How can a small helical protein grip a surface that mixes charged side chains, exposed backbone and greasy patches? That is the problem posed by this site on ImmR, an HTH-type transcriptional regulator from Clostridia. Water already satisfies the polar groups, so a binder that covers them must offer suitable partners in return. The structures and outcomes here all come from computational predictions assessed at the interface, and none is measured.

Target sequence: MESIGKRFKHLRKMMKMSQVNFAQAIGISQGTLSDIEKDKFKPSIETVISASRYFNISTDWLLKGTGPGPGEVPVREKRQAELSPLEREILEKFRELDEEGKREVAHFVNYTHFEQAKKGRLSTSTSEQAAGKEYA

Starting binder, 91 residues: MSKEEILEEIEDVIEDIENIQNELRIFKRILRYFVARYRELIEKGASKEKKIKTAEKIIGTLKFMKMLHKEIGQHEDEIIKLVEELIKKEQ

The two are predicted to dock like this:
């Protein structure tokens, strides 16, 4: 019978992510993730919630193996709020990329976001996002 | 574990190494981007603050790549242990 740790590993492998990258995405250390995947201990509630939110996967699947797993059921977007013109342009161009290009852009976005979150500089302002594009 | 199951596990760990190598290739491109950005900031006479922030991104990229290299070593250690199990089964 599959374990919570095995489902975490399965999710990570489906996403083709290193333990370092996956652990960073959900806010734990790589060593902690390695131990979880080996079933040395169970993830905290906070870790399960972070994985569920980041990867848009059911906590029931992570905890119990019930319901849709990664890639089994498309999740209908709740509703796309107003997108800025920059956001629309980026999304349109992203959709045109091949899978390798999409992975490259996603890694860059994730890395940039992590750096800004670490420094407490995340922004929701459209003008700030436009200014960031110029300086990047 | 049967010999075949051990061999399957070895392949699974090799896949993790391959995924890390793909990430490193991408981060090398990111590294080159920031280095080129730093050169551009010099040419445009940009502020010291902008140049320092870009240099910090270069260092951060390299630190992340060092963590990925460490994970490769851990996976190599896992494969060594699995091969040692195969040797025991031959004896």
């Amino acid at each position: 019978m599959e374990s919570i740790g095995k489902r975490f590993k399965h999710l990570r492998k489906m996403m083709k992510m290193s333990q370092v990258n996956f652990a960073q995405a959900i806010g734990i250390s790589q060593g902690t993730l390695s131990d979880i995947e080996k079933d040395k201990f169970k993830p905290s509630i906070e870790t399960v919630i972070s994985a569920s939110r980041y990867f848009n996967i059911s906590t029931d699947w992570l905890l119990k193996g019930t319901g849709p797993g990664p890639g089994e059921v498309p999740v209908r977007e709740k509703r796309q709020a107003e997108l800025s013109p920059l956001e629309r342009e980026i999304l349109e161009k992203f959709r045109e990329l091949d899978e390798e290009g999409k992975r490259e852009v996603a890694h860059f976005v994730n890395y940039t976001h992590f750096e800004q979150a670490k420094k407490g500089r995340l922004s929701t302002s459209t003008s700030e996002q436009a200014a960031g594009k110029e300086y990047a | 574990m049967s010999k075949e199951e051990i061999l399957e596990e070895i392949e699974d760990v090799i896949e993790d190494i391959e995924n890390i190598q793909n990430e490193l290739r991408i981060f090398k491109r990111i590294l080159r981007y920031f280095v080129a950005r730093y050169r551009e900031l010099i040419e445009k006479g940009a502020s010291k603050e902008k140049k320092i922030k870009t240099a910090e991104k270069i260092i951060g990229t390299l630190k992340f790549m060092k963590m990925l290299h460490k994970e490769i070593g851990q996976h190599e250690d896992e494969i060594i242990k699995l091969v040692e199990e195969l040797i025991k089964k031959e004896q």

The binder meets the target with its first and second helices. Every mutation is in the binder, and each mutant is compared with the parent, the best design up to that point.

Q: Arg29, on the first helix, forms a salt bridge with target Glu104. Glu71, on the second, lies against target Ser18 and hydrogen-bonds to the backbone of target Gln19 and Val20. Does changing Arg29 to Asn and Glu71 to Gln improve predicted binding?

A: No, a large regression is predicted, and the mutant cannot be placed reliably on the target. Asn lacks arginine's reach and charge, while Gln is a weaker partner than Glu for backbone NH groups. Either change could be responsible.

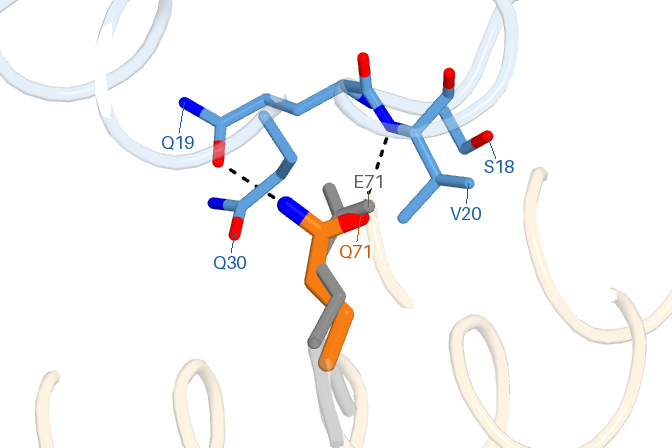
Glu71 to Gln near target Ser18, Gln19, Val20 and Gln30, with the old side chain gray, the new one orange and the target's residues blue. These views use one predicted model apiece and draw its polar contacts as dashes; the text goes by what most predictions agree on, which may be fewer bonds.

Q: Asn19 touches target Lys16, Phe34 touches target Phe108, and Thr61 hydrogen-bonds to target Tyr111. How should a mutant with Asn19 to His, Phe34 to Leu and Thr61 to Val rank against the parent?

A: Below it in predicted binding. His19 keeps the old contact, but Leu34 has no lasting one. Val61 rests against Tyr111 and retains a backbone hydrogen bond, though it has no hydroxyl to offer. Binder Glu9 also loses its salt bridge to target Lys9. These small losses may add up.

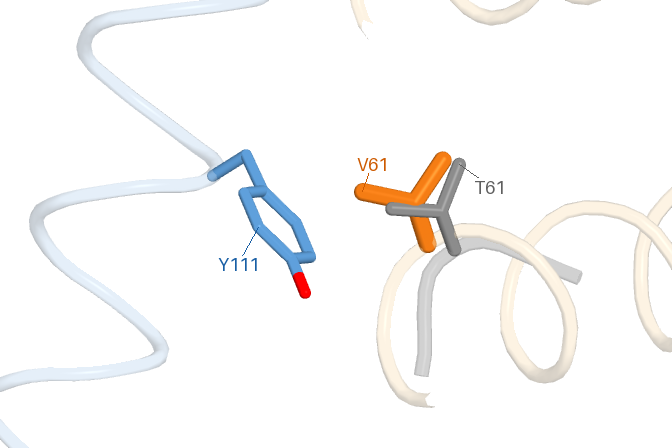
Thr61 to Val beside target Tyr111.

Q: Glu23 hydrogen-bonds to the side chain and backbone of target Ser18 and touches target Asn21 and His107. Phe64 covers target Val20, Asn21 and Gln24. True or false: Glu23 to Ser with Phe64 to Thr would boost predicted affinity.

A: False; predicted affinity falls steeply, and no dependable binding arrangement emerges. Ser is probably too short to reproduce the glutamate's bonds, and Thr covers much less surface than a phenyl ring.

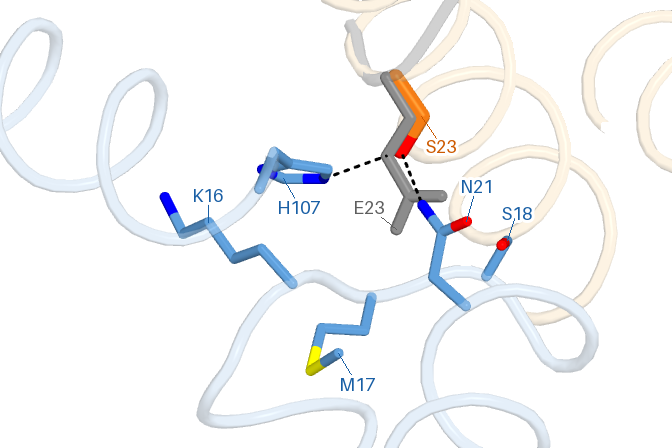
Glu23 to Ser near target Ser18, Asn21 and His107.

Q: Phe27 touches target Tyr111, Lys53 sits near the similarly charged target Arg121, and Glu56 pairs with target Lys119. What is the likely effect of Phe27 to Met, Lys53 to Glu and Glu56 to Tyr?

A: Likely no real change in predicted binding. Met27 meets target His107 instead, neither Glu53 nor Tyr56 holds a contact, and binder Thr61 loses a hydrogen bond to Tyr111. Relief of the repulsion may offset the losses, or these contacts may matter little. The starting design remains the parent.

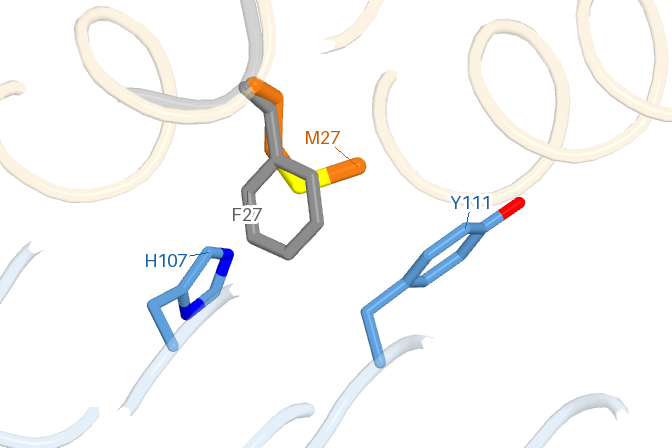
Phe27 to Met beside target His107 and Tyr111.

Q: Met67 touches target Val20, one helical turn from where Glu71 bonds to the target backbone. Is Met67 to Tyr with Glu71 to Leu a predicted improvement?

A: No, it is computed to be far worse, with no trustworthy placement. A leucine side chain cannot hydrogen-bond, so it would leave those backbone groups without their partner. The rigid tyrosine ring may also crowd Val20.

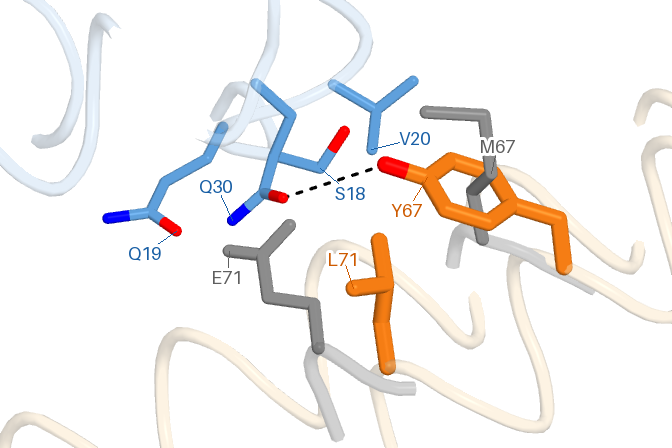
Glu71 to Leu and Met67 to Tyr near target Ser18, Gln19, Val20 and Gln30.

Q: Glu23 bonds to target Ser18, and Met67 leans on target Val20. Where does Glu23 to His with Met67 to Val rank?

A: Far below the parent in predicted binding, and the model settles on no clear complex. Histidine can hydrogen-bond, but its ring probably cannot imitate a carboxylate on a flexible arm. Valine is shorter than methionine and less comfortable in a helix, which may contribute.

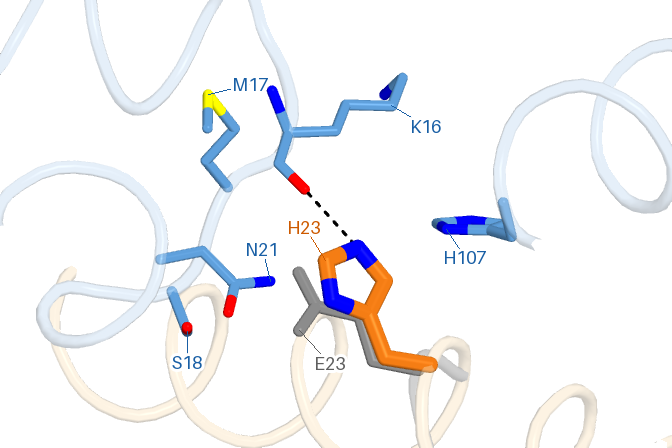
Glu23 to His near target Ser18, Asn21 and His107.

Q: Asn19 touches target Lys16, while Glu49, on the second helix, has no regular target partner. True or false: Asn19 to Phe with Glu49 to Asn would raise predicted affinity.

A: True, predicted affinity goes up, and this mutant becomes the parent. Phe19 spreads across target Lys13, Lys16 and Met17, while Asn49 still makes no lasting contact. The gain comes although binder Glu78 loses its salt bridge to target Lys38. Lysines have long hydrocarbon stems, which together with methionine can make a good bed for a ring. That is a plausible explanation, though neither mutation is tested alone.

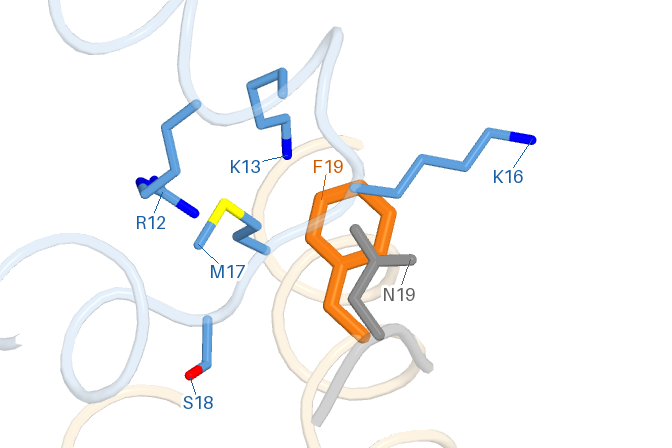
Asn19 to Phe beside target Lys13, Lys16 and Met17.

Q: Ile20 rests on target Ser18, Ile30 on target Phe108, and Met67 on target Val20. What should we expect from Ile20 to Ala, Ile30 to Lys and Met67 to Leu?

A: A predicted gain in binding, so all three mutations carry forward into the new parent. Ala20 only grazes Ser18, Lys30 reaches both Phe108 and target Tyr111, and Leu67 stays on Val20. The Glu78 salt bridge returns, while binder Phe27, Phe34 and Thr61 lose contacts with target His107, Phe108 and Tyr111, respectively. A long lysine may lie well along the aromatic rings, and alanine may leave more room around Ser18, but the credit cannot be divided.

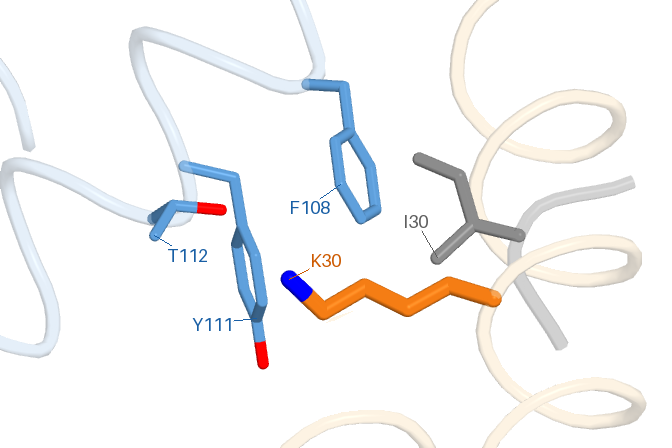
Ile30 to Lys beside target Phe108, Tyr111 and Thr112.

Q: Ala20 just brushes target Ser18, and Leu67 and Leu68 both touch target Val20. Do Ala20 to Leu, Leu67 to Val and Leu68 to Arg improve modelled binding?

A: No, they bring a large predicted regression and leave the binder's position uncertain. Arginine puts bulk and charge beside a nonpolar valine, which seems a poor match. The shorter side chain at 67 and the larger one at 20 could also upset the fit.

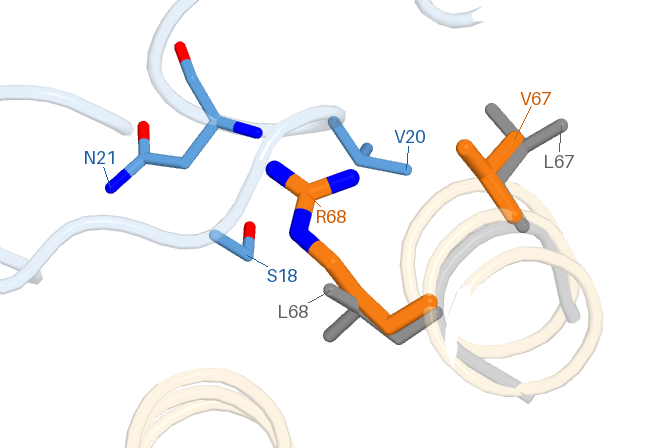
Leu68 to Arg and Leu67 to Val, laid onto the parent's pose, near target Ser18, Val20 and Asn21.

Q: In this parent, Glu23 hydrogen-bonds to target Ser18 and Asn21, Phe64 covers target Val20, Asn21 and Gln24, and Leu68 touches Val20. How does Glu23 to Pro with Phe64 to Tyr and Leu68 to Phe rank?

A: Far below the parent, by prediction. Pro23 touches only target His107. Tyr64 hydrogen-bonds to Asn21 and Gln24 and reaches target Tyr111 and Phe114, while Phe68 meets Ser18, Val20 and Asn21. Binder Leu67 and Thr61 also gain contacts, but Glu71 no longer rests against Val20. The additions apparently cannot repay the lost Glu23 bonds, and proline may distort the helix as well.

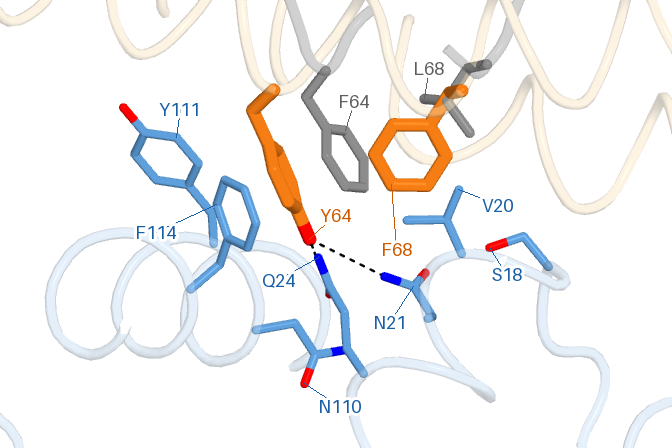
Phe64 to Tyr and Leu68 to Phe among target Ser18, Val20, Asn21, Gln24, Tyr111 and Phe114.

Q: Phe27 lies against target Tyr111, and Leu68 against target Val20. True or false: Phe27 to Leu with Leu68 to Phe would strengthen predicted binding.

A: False; predicted affinity goes down. Leu27 holds no target contact. Phe68 spreads over target Ser18, Val20 and Asn21, and binder Phe19 now touches Ser18 too, but Glu23 loses its hold on that serine. The ring at 68 may be displacing a useful polar interaction, though the loss at 27 could share the blame.

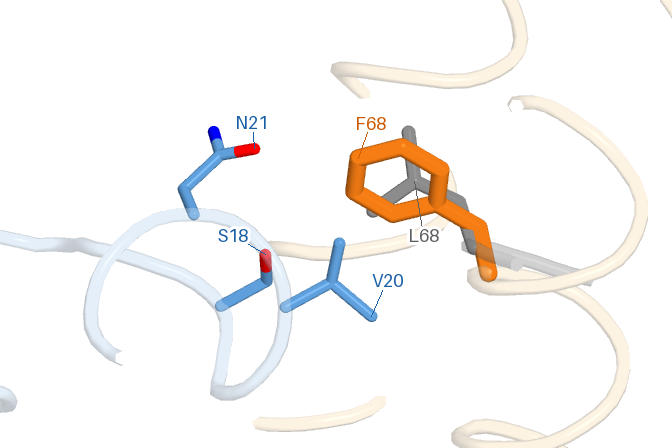
Leu68 to Phe beside target Ser18, Val20 and Asn21.

Q: Glu23 bonds to target Ser18 and Asn21, and Leu68 touches target Val20. What is the likely effect of Glu23 to Asn with Leu68 to Phe?

A: Likely a large loss in predicted binding. Asn23 keeps a hydrogen bond to Asn21 but none to Ser18. Phe68 meets Val20 and Asn21, binder Phe19 picks up Ser18, and binder Phe64 slips off Asn21. As with the other replacements at 23, the result suggests that both the length and the charge of glutamate matter.

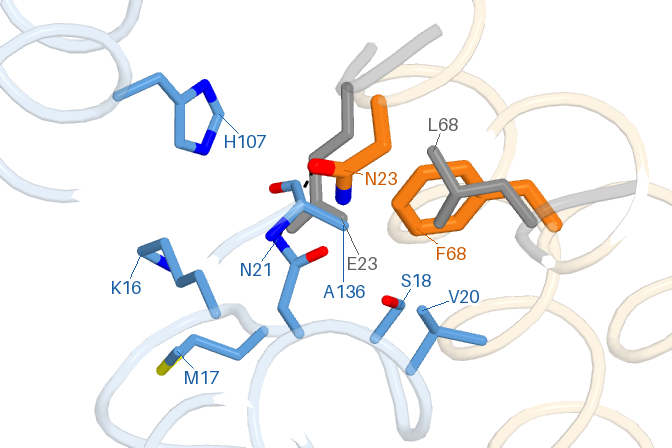
Glu23 to Asn and Leu68 to Phe near target Ser18, Val20, Asn21 and His107.

Q: Asp12 forms salt bridges with target Lys9 and Lys13, and Asp16 with target Arg12 and Lys13. Phe64 covers target Val20, Asn21 and Gln24. Are Asp12 to Ser, Asp16 to Tyr and Phe64 to Thr a predicted improvement?

A: No, the mutant is computed to be much worse and finds no convincing seat. It strips negative charge from opposite a basic patch and removes a broad nonpolar contact. Thr64 also appears in an earlier large loss, so the aspartates cannot be singled out.

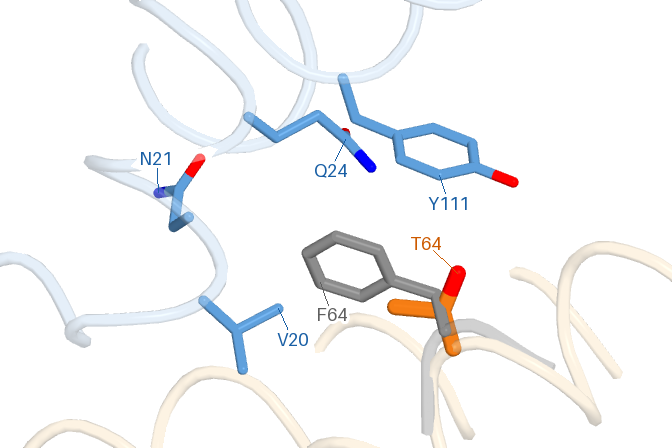
Phe64 to Thr, laid onto the parent's pose, near target Val20, Asn21, Gln24 and Tyr111.

Q: Glu15 pairs with target Lys13, Arg29 pairs with target Glu104, and Leu67 touches target Val20. Where do Glu15 to Ala, Arg29 to Ser and Leu67 to Met place the design?

A: Below the parent in predicted binding. Ala15 hardly reaches Lys13, Ser29 has no regular partner, and Met67 stays on Val20. The lost salt bridges are a likely cause. Still, the complex remains well defined without Arg29, which casts more suspicion on Gln71 in the first mutant.

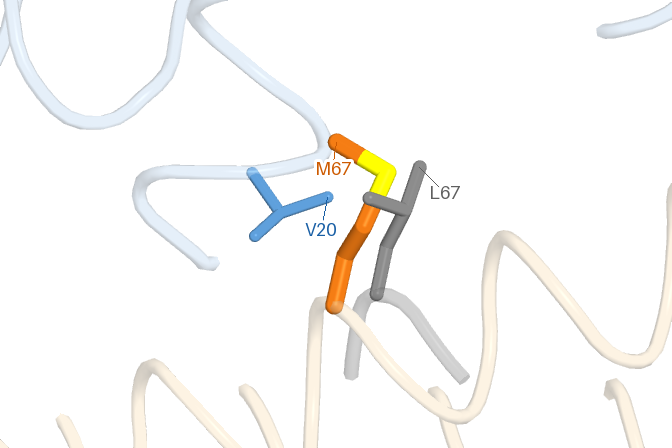
Leu67 to Met beside target Val20.

Q: Arg29 pairs with target Glu104, and Glu71 bonds to the backbone of target Gln19 and Val20. True or false: Arg29 to Tyr with Glu71 to Lys would boost modelled affinity.

A: False; modelled affinity drops sharply, and no credible complex is found. Tyrosine cannot form the salt bridge. Lysine donates hydrogen bonds where the target's backbone apparently needs an acceptor, a reading consistent with the Gln and Leu mutants at 71.

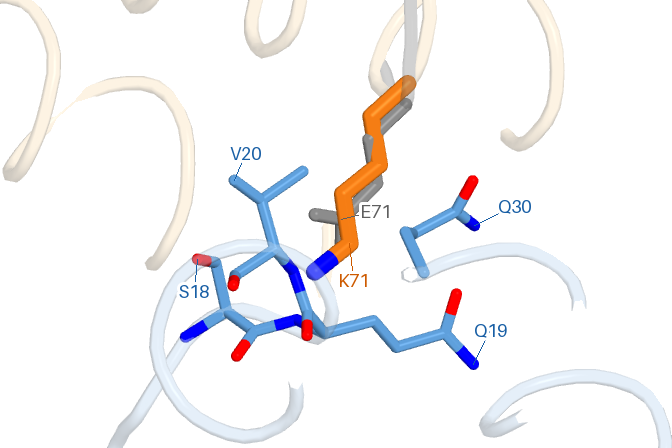
Glu71 to Lys, laid onto the parent's pose, near target Ser18, Gln19, Val20 and Gln30.

Q: Lys30 lies along target Phe108 and Tyr111, Asn49 has no lasting contact, and Leu67 touches target Val20. What should follow from Lys30 to Ile, Asn49 to Glu and Leu67 to Glu?

A: A predicted loss in binding. Ile30 keeps only Phe108, Glu49 has no steady partner, and Glu67 still meets Val20. Binder Tyr33 and Phe34 regain Phe108, and Thr61 regains its backbone bond to Tyr111, without rescuing the result. A carboxylate against valine is plausibly costly, as is the shorter reach at 30.

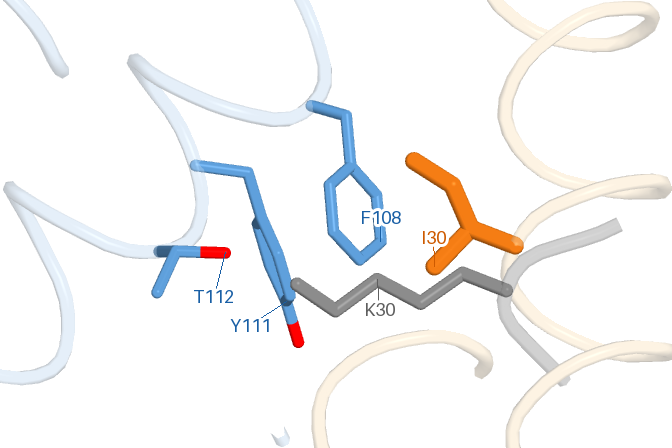
Lys30 to Ile beside target Phe108, Tyr111 and Thr112.

The best design overall is the eighth mutant, which carries Asn19 to Phe, Ile20 to Ala, Ile30 to Lys, Glu49 to Asn and Met67 to Leu. It is predicted to bind far better than the starting design, with a confidently modelled interface.

Final sequence: MSKEEILEEIEDVIEDIEFAQNELRIFKRKLRYFVARYRELIEKGASKNKKIKTAEKIIGTLKFMKLLHKEIGQHEDEIIKLVEELIKKEQ

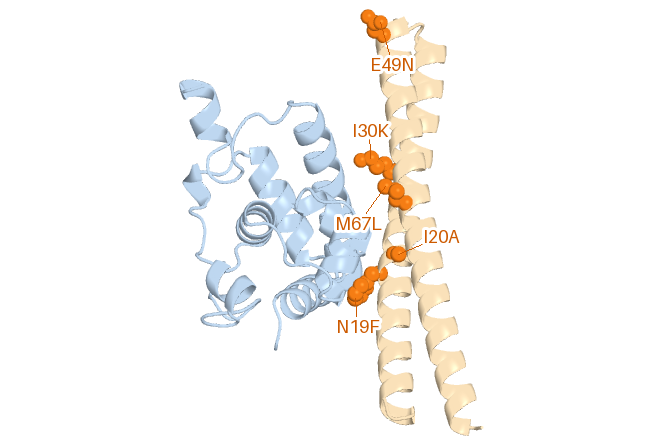
The whole final complex, with the target pale blue, the binder pale orange and the side chains that differ from the start as orange spheres.

What does this target want from a binder? Because the mutations come in groups, the answer rests on recurring patterns. The predictions most consistently favor glutamate at binder positions 23 and 71, bonding to target Ser18 and Asn21 and to the backbone of Gln19 and Val20. Every mutant that replaces either is predicted to be far worse. Around target Val20, they favor nonpolar side chains that fit: Phe64, Leu67 and Leu68.

Along the first helix, the predictions favor acids at 12, 15 and 16 facing the target's Lys9, Arg12 and Lys13, a ring at 19 over target Lys13, Lys16 and Met17, and a small residue at 20. They also favor Arg29 opposite target Glu104, with Phe27 and the long Lys30 against the target's aromatic patch.

They disfavor charges beside Val20, short branched residues at 64 or 67, and extra bulk at 68, even when it adds contacts. Above all, they favor keeping the glutamates' hydrogen bonds over covering more surface.